The target is the HTH-type transcriptional repressor AseR.

Target sequence: MQPVTFFKALSDPTRLKLIIEISAHDCICVCDLIEKLEQPQPTISRHLSHLRKAGLVTSERKGTWMWYAIAPDLPQWCAETISHIELKDV

Starting nanobody (VHH), numbered sequentially along the chain: QWQLVESGGGLVQAGGSLRLSCTASGFSISDFSIGWYRQTAGNEREWVAFITRRGKPLYADSVKGRFTISRDNAKNTVYLQMNSLKPEDTAVYYCAAYSGFDEDGSWGQGTPVTVSS

Computed backbone of the complex, before any changes:
């Protein structure tokens, strides 16, 4: 992961909140992310697509909904950087 | 064929109420989230209210306390109860249905609402 790619992907308050919420779970349903961030689904889905295309998250269909997790190949420096950011500061 | 049809729009005086309906045909809304949006001429569509498949309502700040979204899966319909209407609420109102996989949703044709002062 190039650092500029990582920081560009997180240069948005919504995407930053999303990555923090996703990092707190093994995987999380997009339906839960909508409810936690209190934003409509098209907004949430667009930002999740951006994170997935940047390589920060992976997605999987489970039943009728998409589930998201931190990319398993995310470099440790990326994971550590995320861990130092708290929701209250976003 | 999948369709959403909005209804219930019209002309109302400020302080009045309207109830909009969004009825689906060709699919069941039970696994869908539904949003209401509105648009004035020359502007982008503005999010108004959203109801998740589990029934949790969400509202834009401009309508909190005045509008209520609800769903009736048995009637395949979502409602937007609009109370204490203001001239600023004048717009064409659209509903959209989102599956767990869709980013763009399926949209209705819209129902016009005019709030006169």
């Amino acid at each position: 992961m190039q650092p500029v790619t990582f920081f560009k992907a997180l240069s948005d308050p919504t995407r930053l909140k999303l990555i923090i919420e996703i990092s707190a779970h093994d995987c999380i349903c997009v339906c839960d992310l909508i409810e936690k961030l209190e934003q409509p689904q098209p907004t949430i889905s667009r930002h999740l697509s951006h994170l997935r295309k940047a390589g920060l998250v992976t997605s999987e269909r489970k039943g009728t909904w998409m589930w998201y997790a931190i990319a398993p190949d995310l470099p440790q420096w990326c994971a550590e950087t995320i861990s130092h950011i708290e929701l209250k500061d976003v | 064929q999948w369709q959403l049809v909005e209804s219930g729009g019209g002309l109302v005086q400020a302080g009045g109420s309207l109830r909009l309906s969004c009825t689906a045909s060709g699919f069941s809304i039970s696994d869908f989230s539904i949003g209401w949006y509105r648009q004035t001429a020359g502007n982008e569509r503005e999010w108004v209210a959203f109801i998740t498949r589990r029934g949790k309502p969400l509202y834009a700040d401009s309508v909190k306390g005045r509008f209520t979204i609800s769903r009736d899966n048995a009637k395949n319909t979502v409602y937007l109860q609009m109370n204490s209407l203001k001239p600023e609420d004048t717009a064409v109102y659209y509903c959209a249905a989102y599956s767990g996989f869709d980013e763009d949703g399926s949209w209705g044709q819209g129902t016009p609402v005019t709030v006169s002062s």

None of these binders was made or assayed, so every structure and binding effect described is a prediction.

## Variant 1: R54S and G100R

In the starting nanobody, Arg54 of CDR2 formed salt bridges with the target's Asp32 and Glu35, while Gly100 of CDR3 shared a backbone hydrogen bond with the target's Met66. Combining R54S with G100R gave a variant that underperformed in silico, so the starting design remained the parent sequence. The variant could not be placed reliably on AseR. Lost charge pairing or crowding at position 100 could each have been responsible.

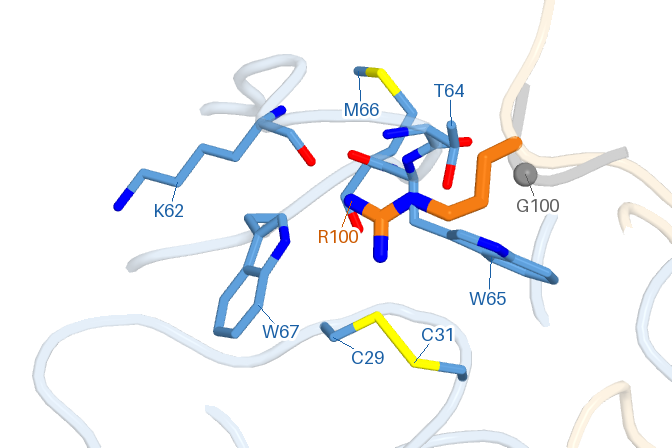
G100R with the variant laid onto the parent's pose, showing the old residue in gray, the new one in orange, and target residues including Thr64, Trp65 and Met66 in blue. Here and below, any dashes link polar atoms that lie close in one sampled model; only those that persist from model to model count as bonds in the text.

## Variant 2: D31P

The replacement D31P changed a CDR1 aspartate that only grazed the target's Trp65. It was predicted to destabilize the complex and was dropped. No dependable binding geometry emerged. So faint a contact hardly explains the loss, but proline restricts the backbone and may have distorted the loop.

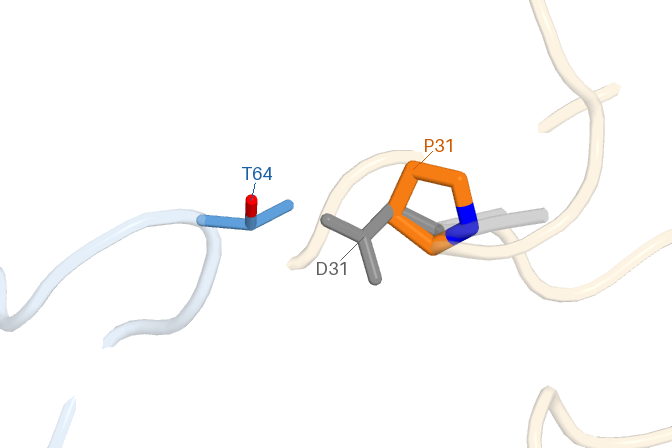
D31P beside the target's Thr64.

## Variant 3: S33V and G100W

S33V altered a CDR1 serine in marginal contact with the target's Gln41 and Trp65, and G100W altered the glycine bonded to the backbone of the target's Met66. The pair underperformed the parent sequence by a wide margin in silico. Its position on the target was uncertain. A tryptophan may not fit where two backbones approach so closely, though the valine could also have contributed.

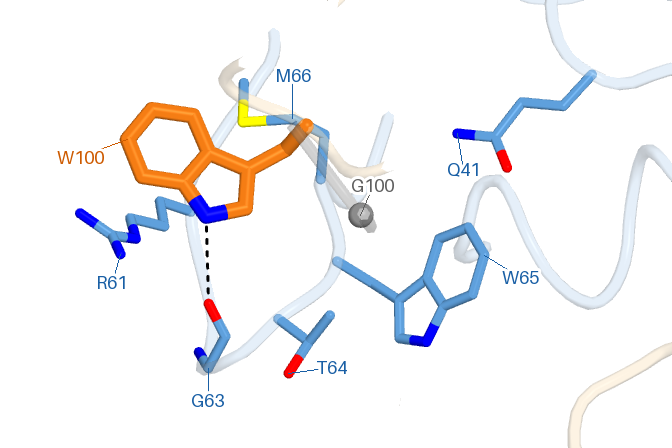
G100W among target residues including Arg61, Thr64, Trp65 and Met66.

## Variant 4: Y98V and G100A

Both Y98V and G100A fell in CDR3, where Tyr98 rested against the target's helical Gln41 and Pro42, and Gly100 bonded to its strand residue Met66. Together they were expected to reduce affinity sharply. The modelling produced no trustworthy complex. Valine offers much less packing surface than an aromatic ring, and even a methyl group might disturb position 100, but the two effects could not be separated.

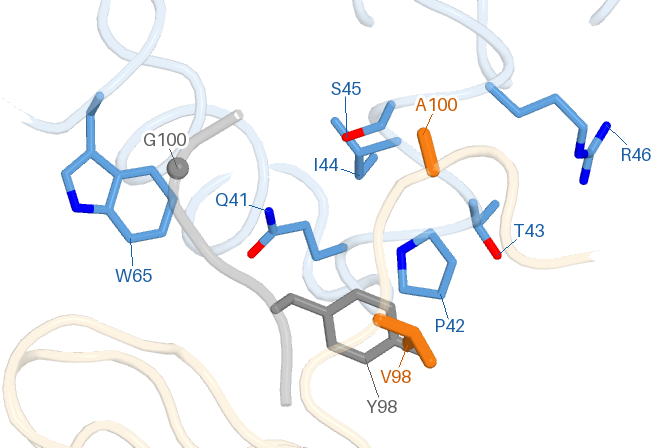
Y98V and G100A laid onto the parent's pose, near the target's Gln41, Pro42, Ser45 and Trp65.

## Variant 5: R54G and D102E

R54G removed the side chain that paired with the target's Asp32 and Glu35, and D102E lengthened a CDR3 residue that brushed the target's Gln41 and Ser45. In silico, this variant underperformed the parent sequence. Its contacts could not be assigned reliably. Both variants lacking Arg54 had lost ground, which suggested that its salt bridges mattered, although each carried a second replacement.

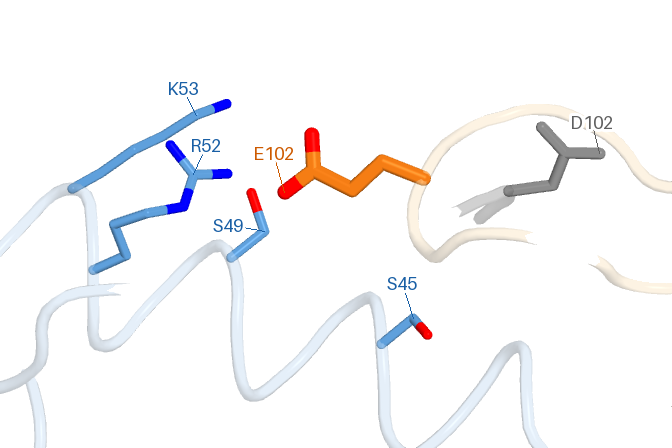
D102E superimposed on the parent's pose, with the target's Ser45, Ser49, Arg52 and Lys53.

## Variant 6: T52R

The binder's Thr52, in CDR2, lay against the target's Glu35 and hydrogen-bonded to it. The single replacement T52R was predicted to destabilize the complex severely, and it left the binding mode unresolved. Arginine would complement glutamate in charge, so the likelier problem was size: a site that suited threonine may have had no room for a long side chain.

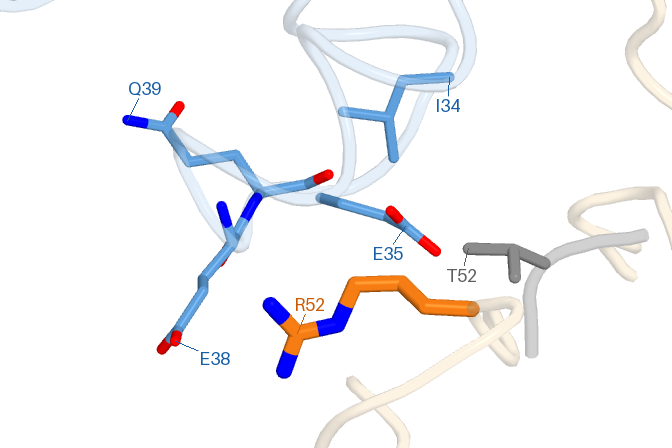
T52R with the target's Ile34, Glu35, Glu38 and Gln39.

## Variant 7: S33N

S33N changed the CDR1 serine that scarcely reached the target's Gln41 and Trp65. This variant outperformed the starting design in silico and became the parent sequence. Asn33 hydrogen-bonded to Gln41 and packed against Trp65. Its slightly longer, amide-tipped side chain apparently closed a gap that serine had left open.

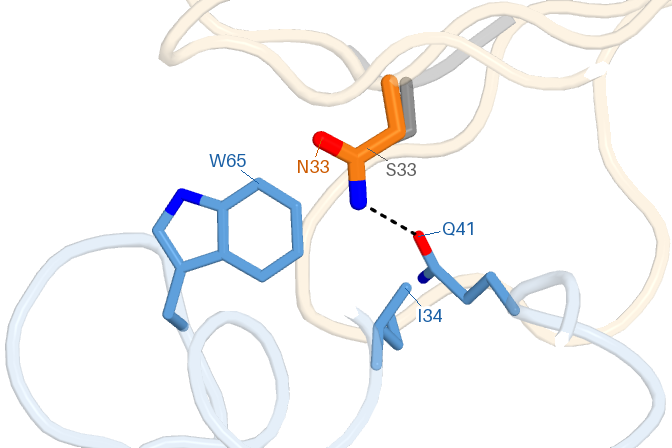
S33N with the target's Ile34, Gln41 and Trp65.

## Variant 8: N33Y and R53M

N33Y exchanged the asparagine that contacted the target's Gln41 and Trp65, while R53M exchanged a CDR2 arginine that leaned on the same tryptophan. The combination was expected to reduce affinity greatly, and Asn33 was retained. No convincing bound arrangement was found. Tyrosine may have overfilled the space that asparagine occupied, but methionine's share in the result was unknown.

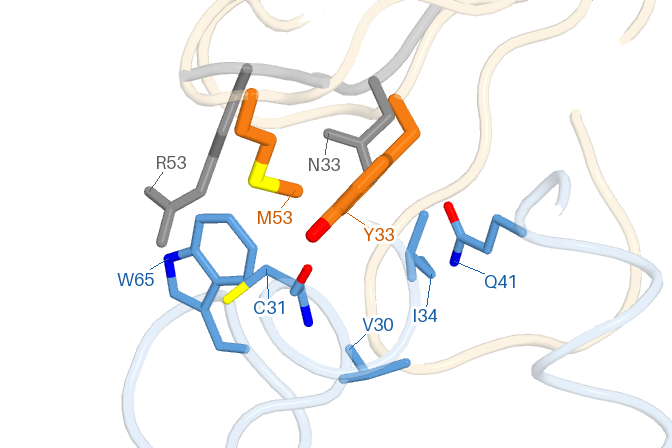
N33Y and R53M near target residues including Ile34, Gln41 and Trp65.

## Variant 9: R53V

The binder's Arg53 packed against the target's Trp65 without forming a salt bridge. R53V was predicted to stabilize the complex, and it joined S33N in the parent sequence. Val53 touched the same tryptophan, so the contacts alone did not explain the gain. A compact hydrophobic side chain may have supplied that packing without the cost of immobilizing and partly desolvating an arginine.

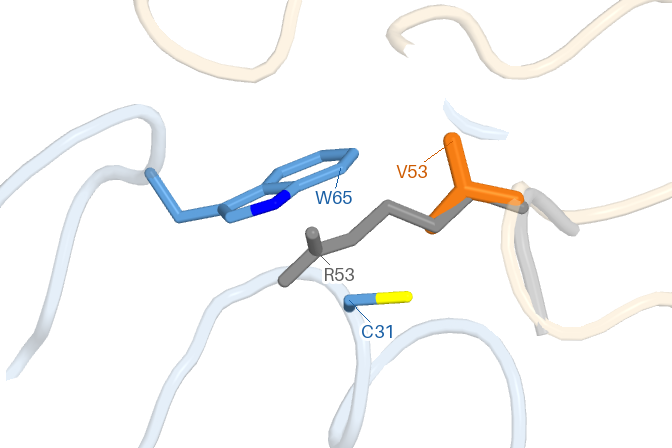
R53V beside the target's Cys31 and Trp65.

## Variant 10: G100T

G100T changed only the CDR3 glycine whose backbone bonded to that of the target's Met66. The variant underperformed in silico and was set aside. Thr100 hydrogen-bonded to the backbone of the target's Thr64 and Trp65 and packed against both, as well as Met66, but the original backbone bond was gone. The added contacts probably failed to make up for the close approach or flexibility that glycine allowed.

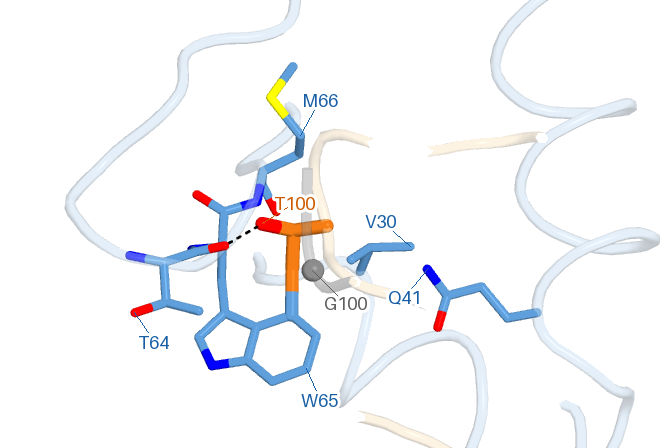
G100T with target residues including Thr64, Trp65 and Met66.

## Variant 11: G100E and E103T

Here G100E, at the glycine bonded to the target's Met66, was paired with E103T, at a CDR3 glutamate resting on the target's Ser45. A large destabilization of the complex was predicted. Glu100 formed a salt bridge with the target's Arg61 and lay against its Thr64 and Trp65, but the Met66 bond disappeared and the binder's Phe101 lost contact with Thr64. Thr103 only skimmed the target's Pro42 and Ser45. The new salt bridge seemingly could not offset poorer seating of the loop, whichever replacement caused it.

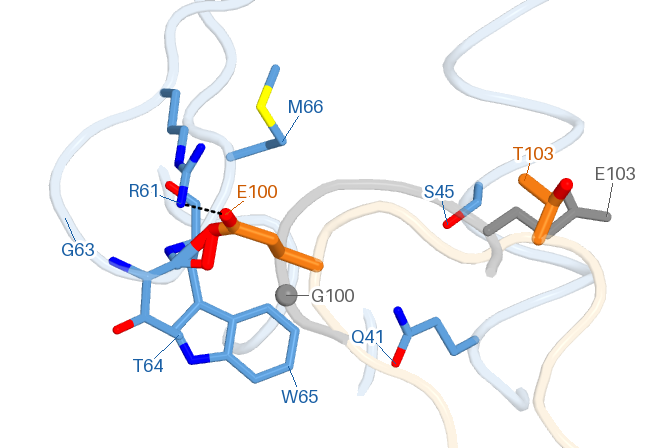
G100E and E103T near target residues including Ser45, Arg61, Thr64 and Trp65.

## Variant 12: V53G

V53G removed the CDR2 side chain that rested on the target's Trp65. It was expected to reduce affinity, so valine stayed. Gly53 made no lasting contact with AseR. Taken with R53V, this suggested that the position needed enough nonpolar bulk to reach the tryptophan, and that smallness alone had not been valine's advantage.

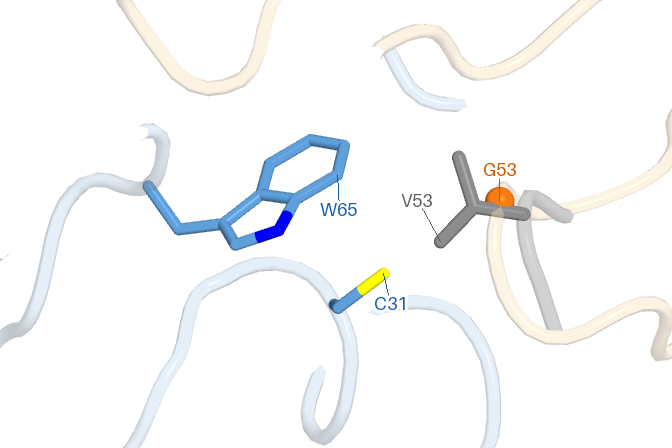
V53G beside the target's Cys31 and Trp65.

## Variant 13: S28T

S28T added a methyl group to a CDR1 serine that had no persistent contact with the target. The variant matched the parent sequence in silico, more or less, and was not adopted. Thr28 also stayed clear of AseR, which presumably explains why so conservative a replacement mattered little.

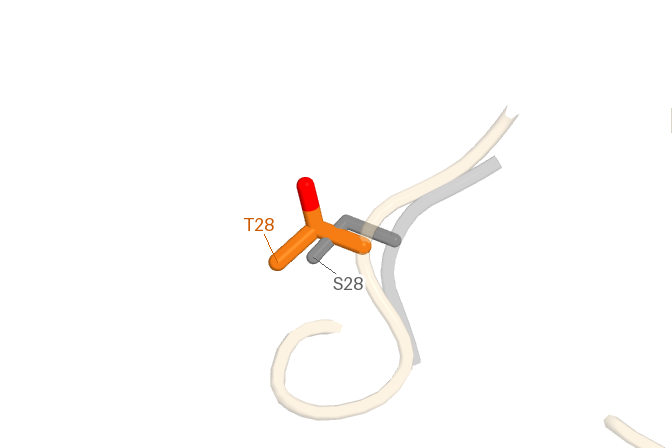
S28T, with no target residue near enough to be drawn.

## Variant 14: F50R and F101V

F50R changed a CDR2 ring lying against the target's Ile34, Pro40 and Gln41, and F101V changed a CDR3 ring lying against its Arg61 and Thr64. The variant underperformed heavily in silico, and its placement on AseR was unreliable. A long, charged side chain beside isoleucine and proline was one plausible cause, and altered packing at position 101 was another.

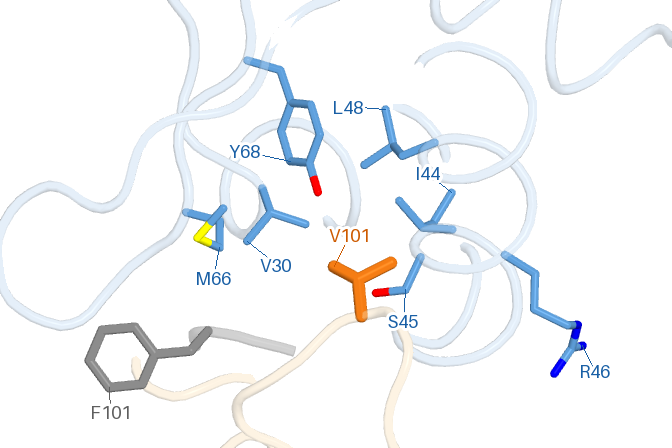
F101V laid onto the parent's pose, near target residues including Ser45, Met66 and Tyr68.

## Variant 15: S28T and F101D

S28T, at the CDR1 position away from the interface, was now combined with F101D, at the phenylalanine touching the target's Arg61 and Thr64. The pair was expected to enhance affinity, and both replacements entered the parent sequence.

Thr28 still made no steady contact and had been neutral alone, so the gain most likely came from Asp101. This residue hydrogen-bonded to the target's Tyr68, packed against its Met66 and Tyr68, and used its own backbone to bond to the target's Ser45. The binder's Glu103 gained contact with the target's Arg46, while Gly100 gave up its bond to Met66. CDR3 appeared to have settled into a different position, supported by new polar contacts.

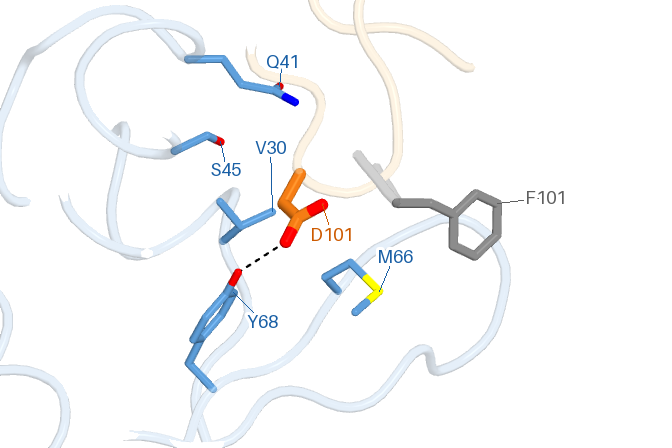
F101D with the previous binder laid onto the variant's pose, among target residues including Ser45, Met66 and Tyr68.

## Variant 16: T52H and S99H

T52H replaced the CDR2 threonine bonded to the target's Glu35, and S99H replaced a CDR3 serine whose backbone bonded to the target's Gln41. These replacements were predicted to destabilize the complex strongly.

His99 kept the backbone bond. His52 packed against the target's Cys31, Ile34 and Glu35, but its hydrogen bond went to the Cys31 backbone instead of Glu35. Elsewhere, the binder's Lys56 gained packing with the target's Glu38, and Asp101 gained packing with the target's Val30 and a salt bridge to its Arg52. These contacts did not explain so large a loss. Crowding at binder position 52 would agree with T52R, although His99 could not be excluded.

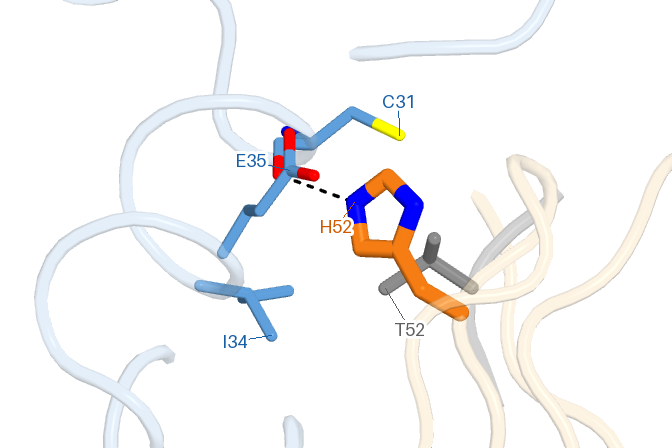
T52H with the target's Cys31, Ile34 and Glu35.

## Variant 17: F50T

F50T removed the CDR2 ring that covered the target's Ile34, Pro40 and Gln41. Predicted affinity was essentially unchanged, and the parent sequence kept phenylalanine. Thr50 made only glancing contact with Pro40. The binder's Leu58 traded the target's Gln39 for Ile34, Asp101 gained a salt bridge to the target's Arg52, and the Asp102 backbone bonded to the target's Ser45. Meanwhile, Arg54 lost its salt bridge to the target's Glu35. The gains may have balanced the losses, making the ring dispensable in this setting.

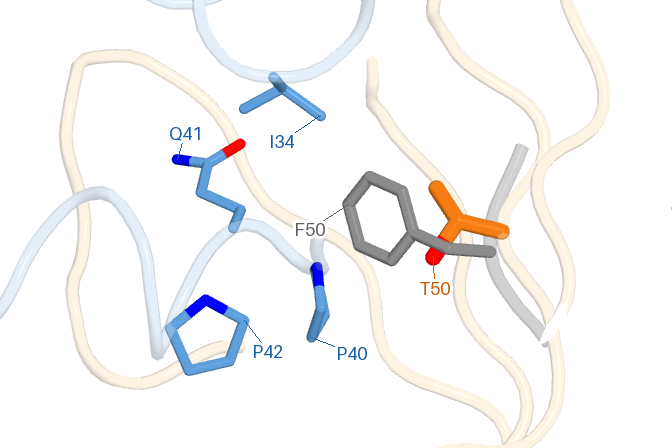
F50T with the target's Ile34, Pro40, Gln41 and Pro42.

## Variant 18: D101N

D101N neutralized the CDR3 aspartate that contacted the target's Ser45, Met66 and Tyr68. In silico it performed about as well as the parent sequence, which was retained. Asn101 preserved both hydrogen bonds and the packing against Met66. The binder's Ser99 also came to rest on the target's Trp65, and Glu103 bonded to the target's Ser49. Size and hydrogen bonding therefore seemed more important than charge at position 101.

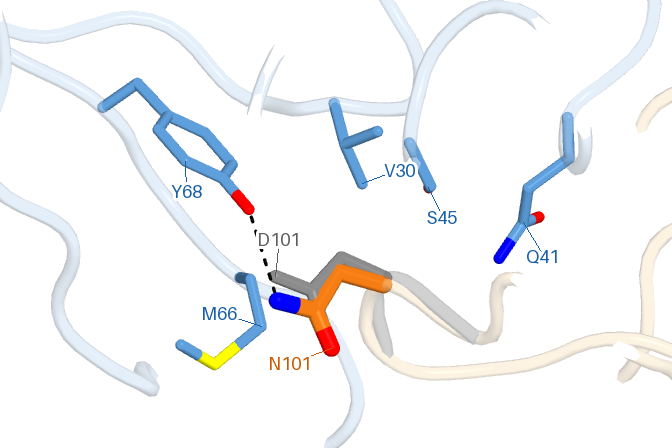
D101N near target residues including Ser45, Met66 and Tyr68.

## The resulting nanobody

The best design overall was variant 15, which carried S28T, S33N, R53V and F101D. It far outperformed the starting nanobody in silico, and its interface was modelled with confidence.

Final sequence: QWQLVESGGGLVQAGGSLRLSCTASGFTISDFNIGWYRQTAGNEREWVAFITVRGKPLYADSVKGRFTISRDNAKNTVYLQMNSLKPEDTAVYYCAAYSGDDEDGSWGQGTPVTVSS

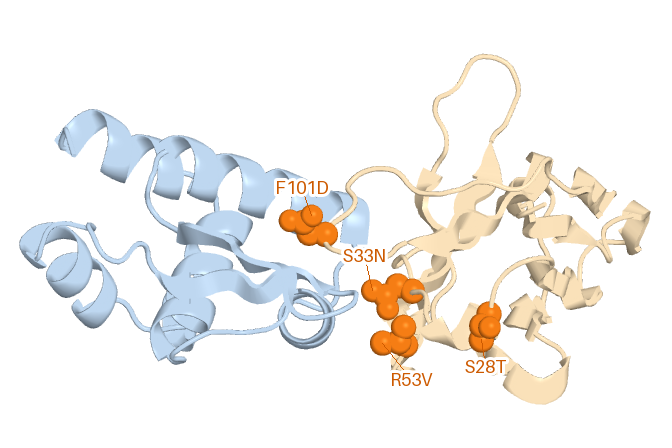
The whole final complex, with AseR in pale blue, the nanobody in pale orange, and side chains that differ from the start as orange spheres.

## What the predictions favored

At the target's acidic patch, the predictions favored a compact hydrogen-bonding residue flanked by positive charges. The binder's Thr52 bonded to Glu35, Arg54 paired with Asp32 and Glu35, and Lys56 paired with Glu38. Nearby, the binder's framework Trp47, together with Phe50, Leu58 and Tyr98, supplied hydrophobic packing along the target from Glu38 to Pro42, although position 50 also tolerated threonine.

Around the target's Gln41 and Trp65, modest side chains did best: an amide at binder position 33 and a small hydrophobic group at 53. In CDR3, the preference was for glycine at 100 and a short polar residue, aspartate or asparagine, at 101 to reach the target's Tyr68. Much of this loop's modelled grip came from its backbone, with Ser99 and Asp102 bonding to the target's Gln41, Gly100 to its Thr64, and Asp101 to its Ser45.

The predictions argued against bulky residues at binder position 52, proline at 31, glycine at 53 and the side chains tried at 100. Removing Arg54 or Tyr98, or introducing tyrosine at 33 or arginine at 50, also looked unfavorable, though that evidence came only from paired replacements.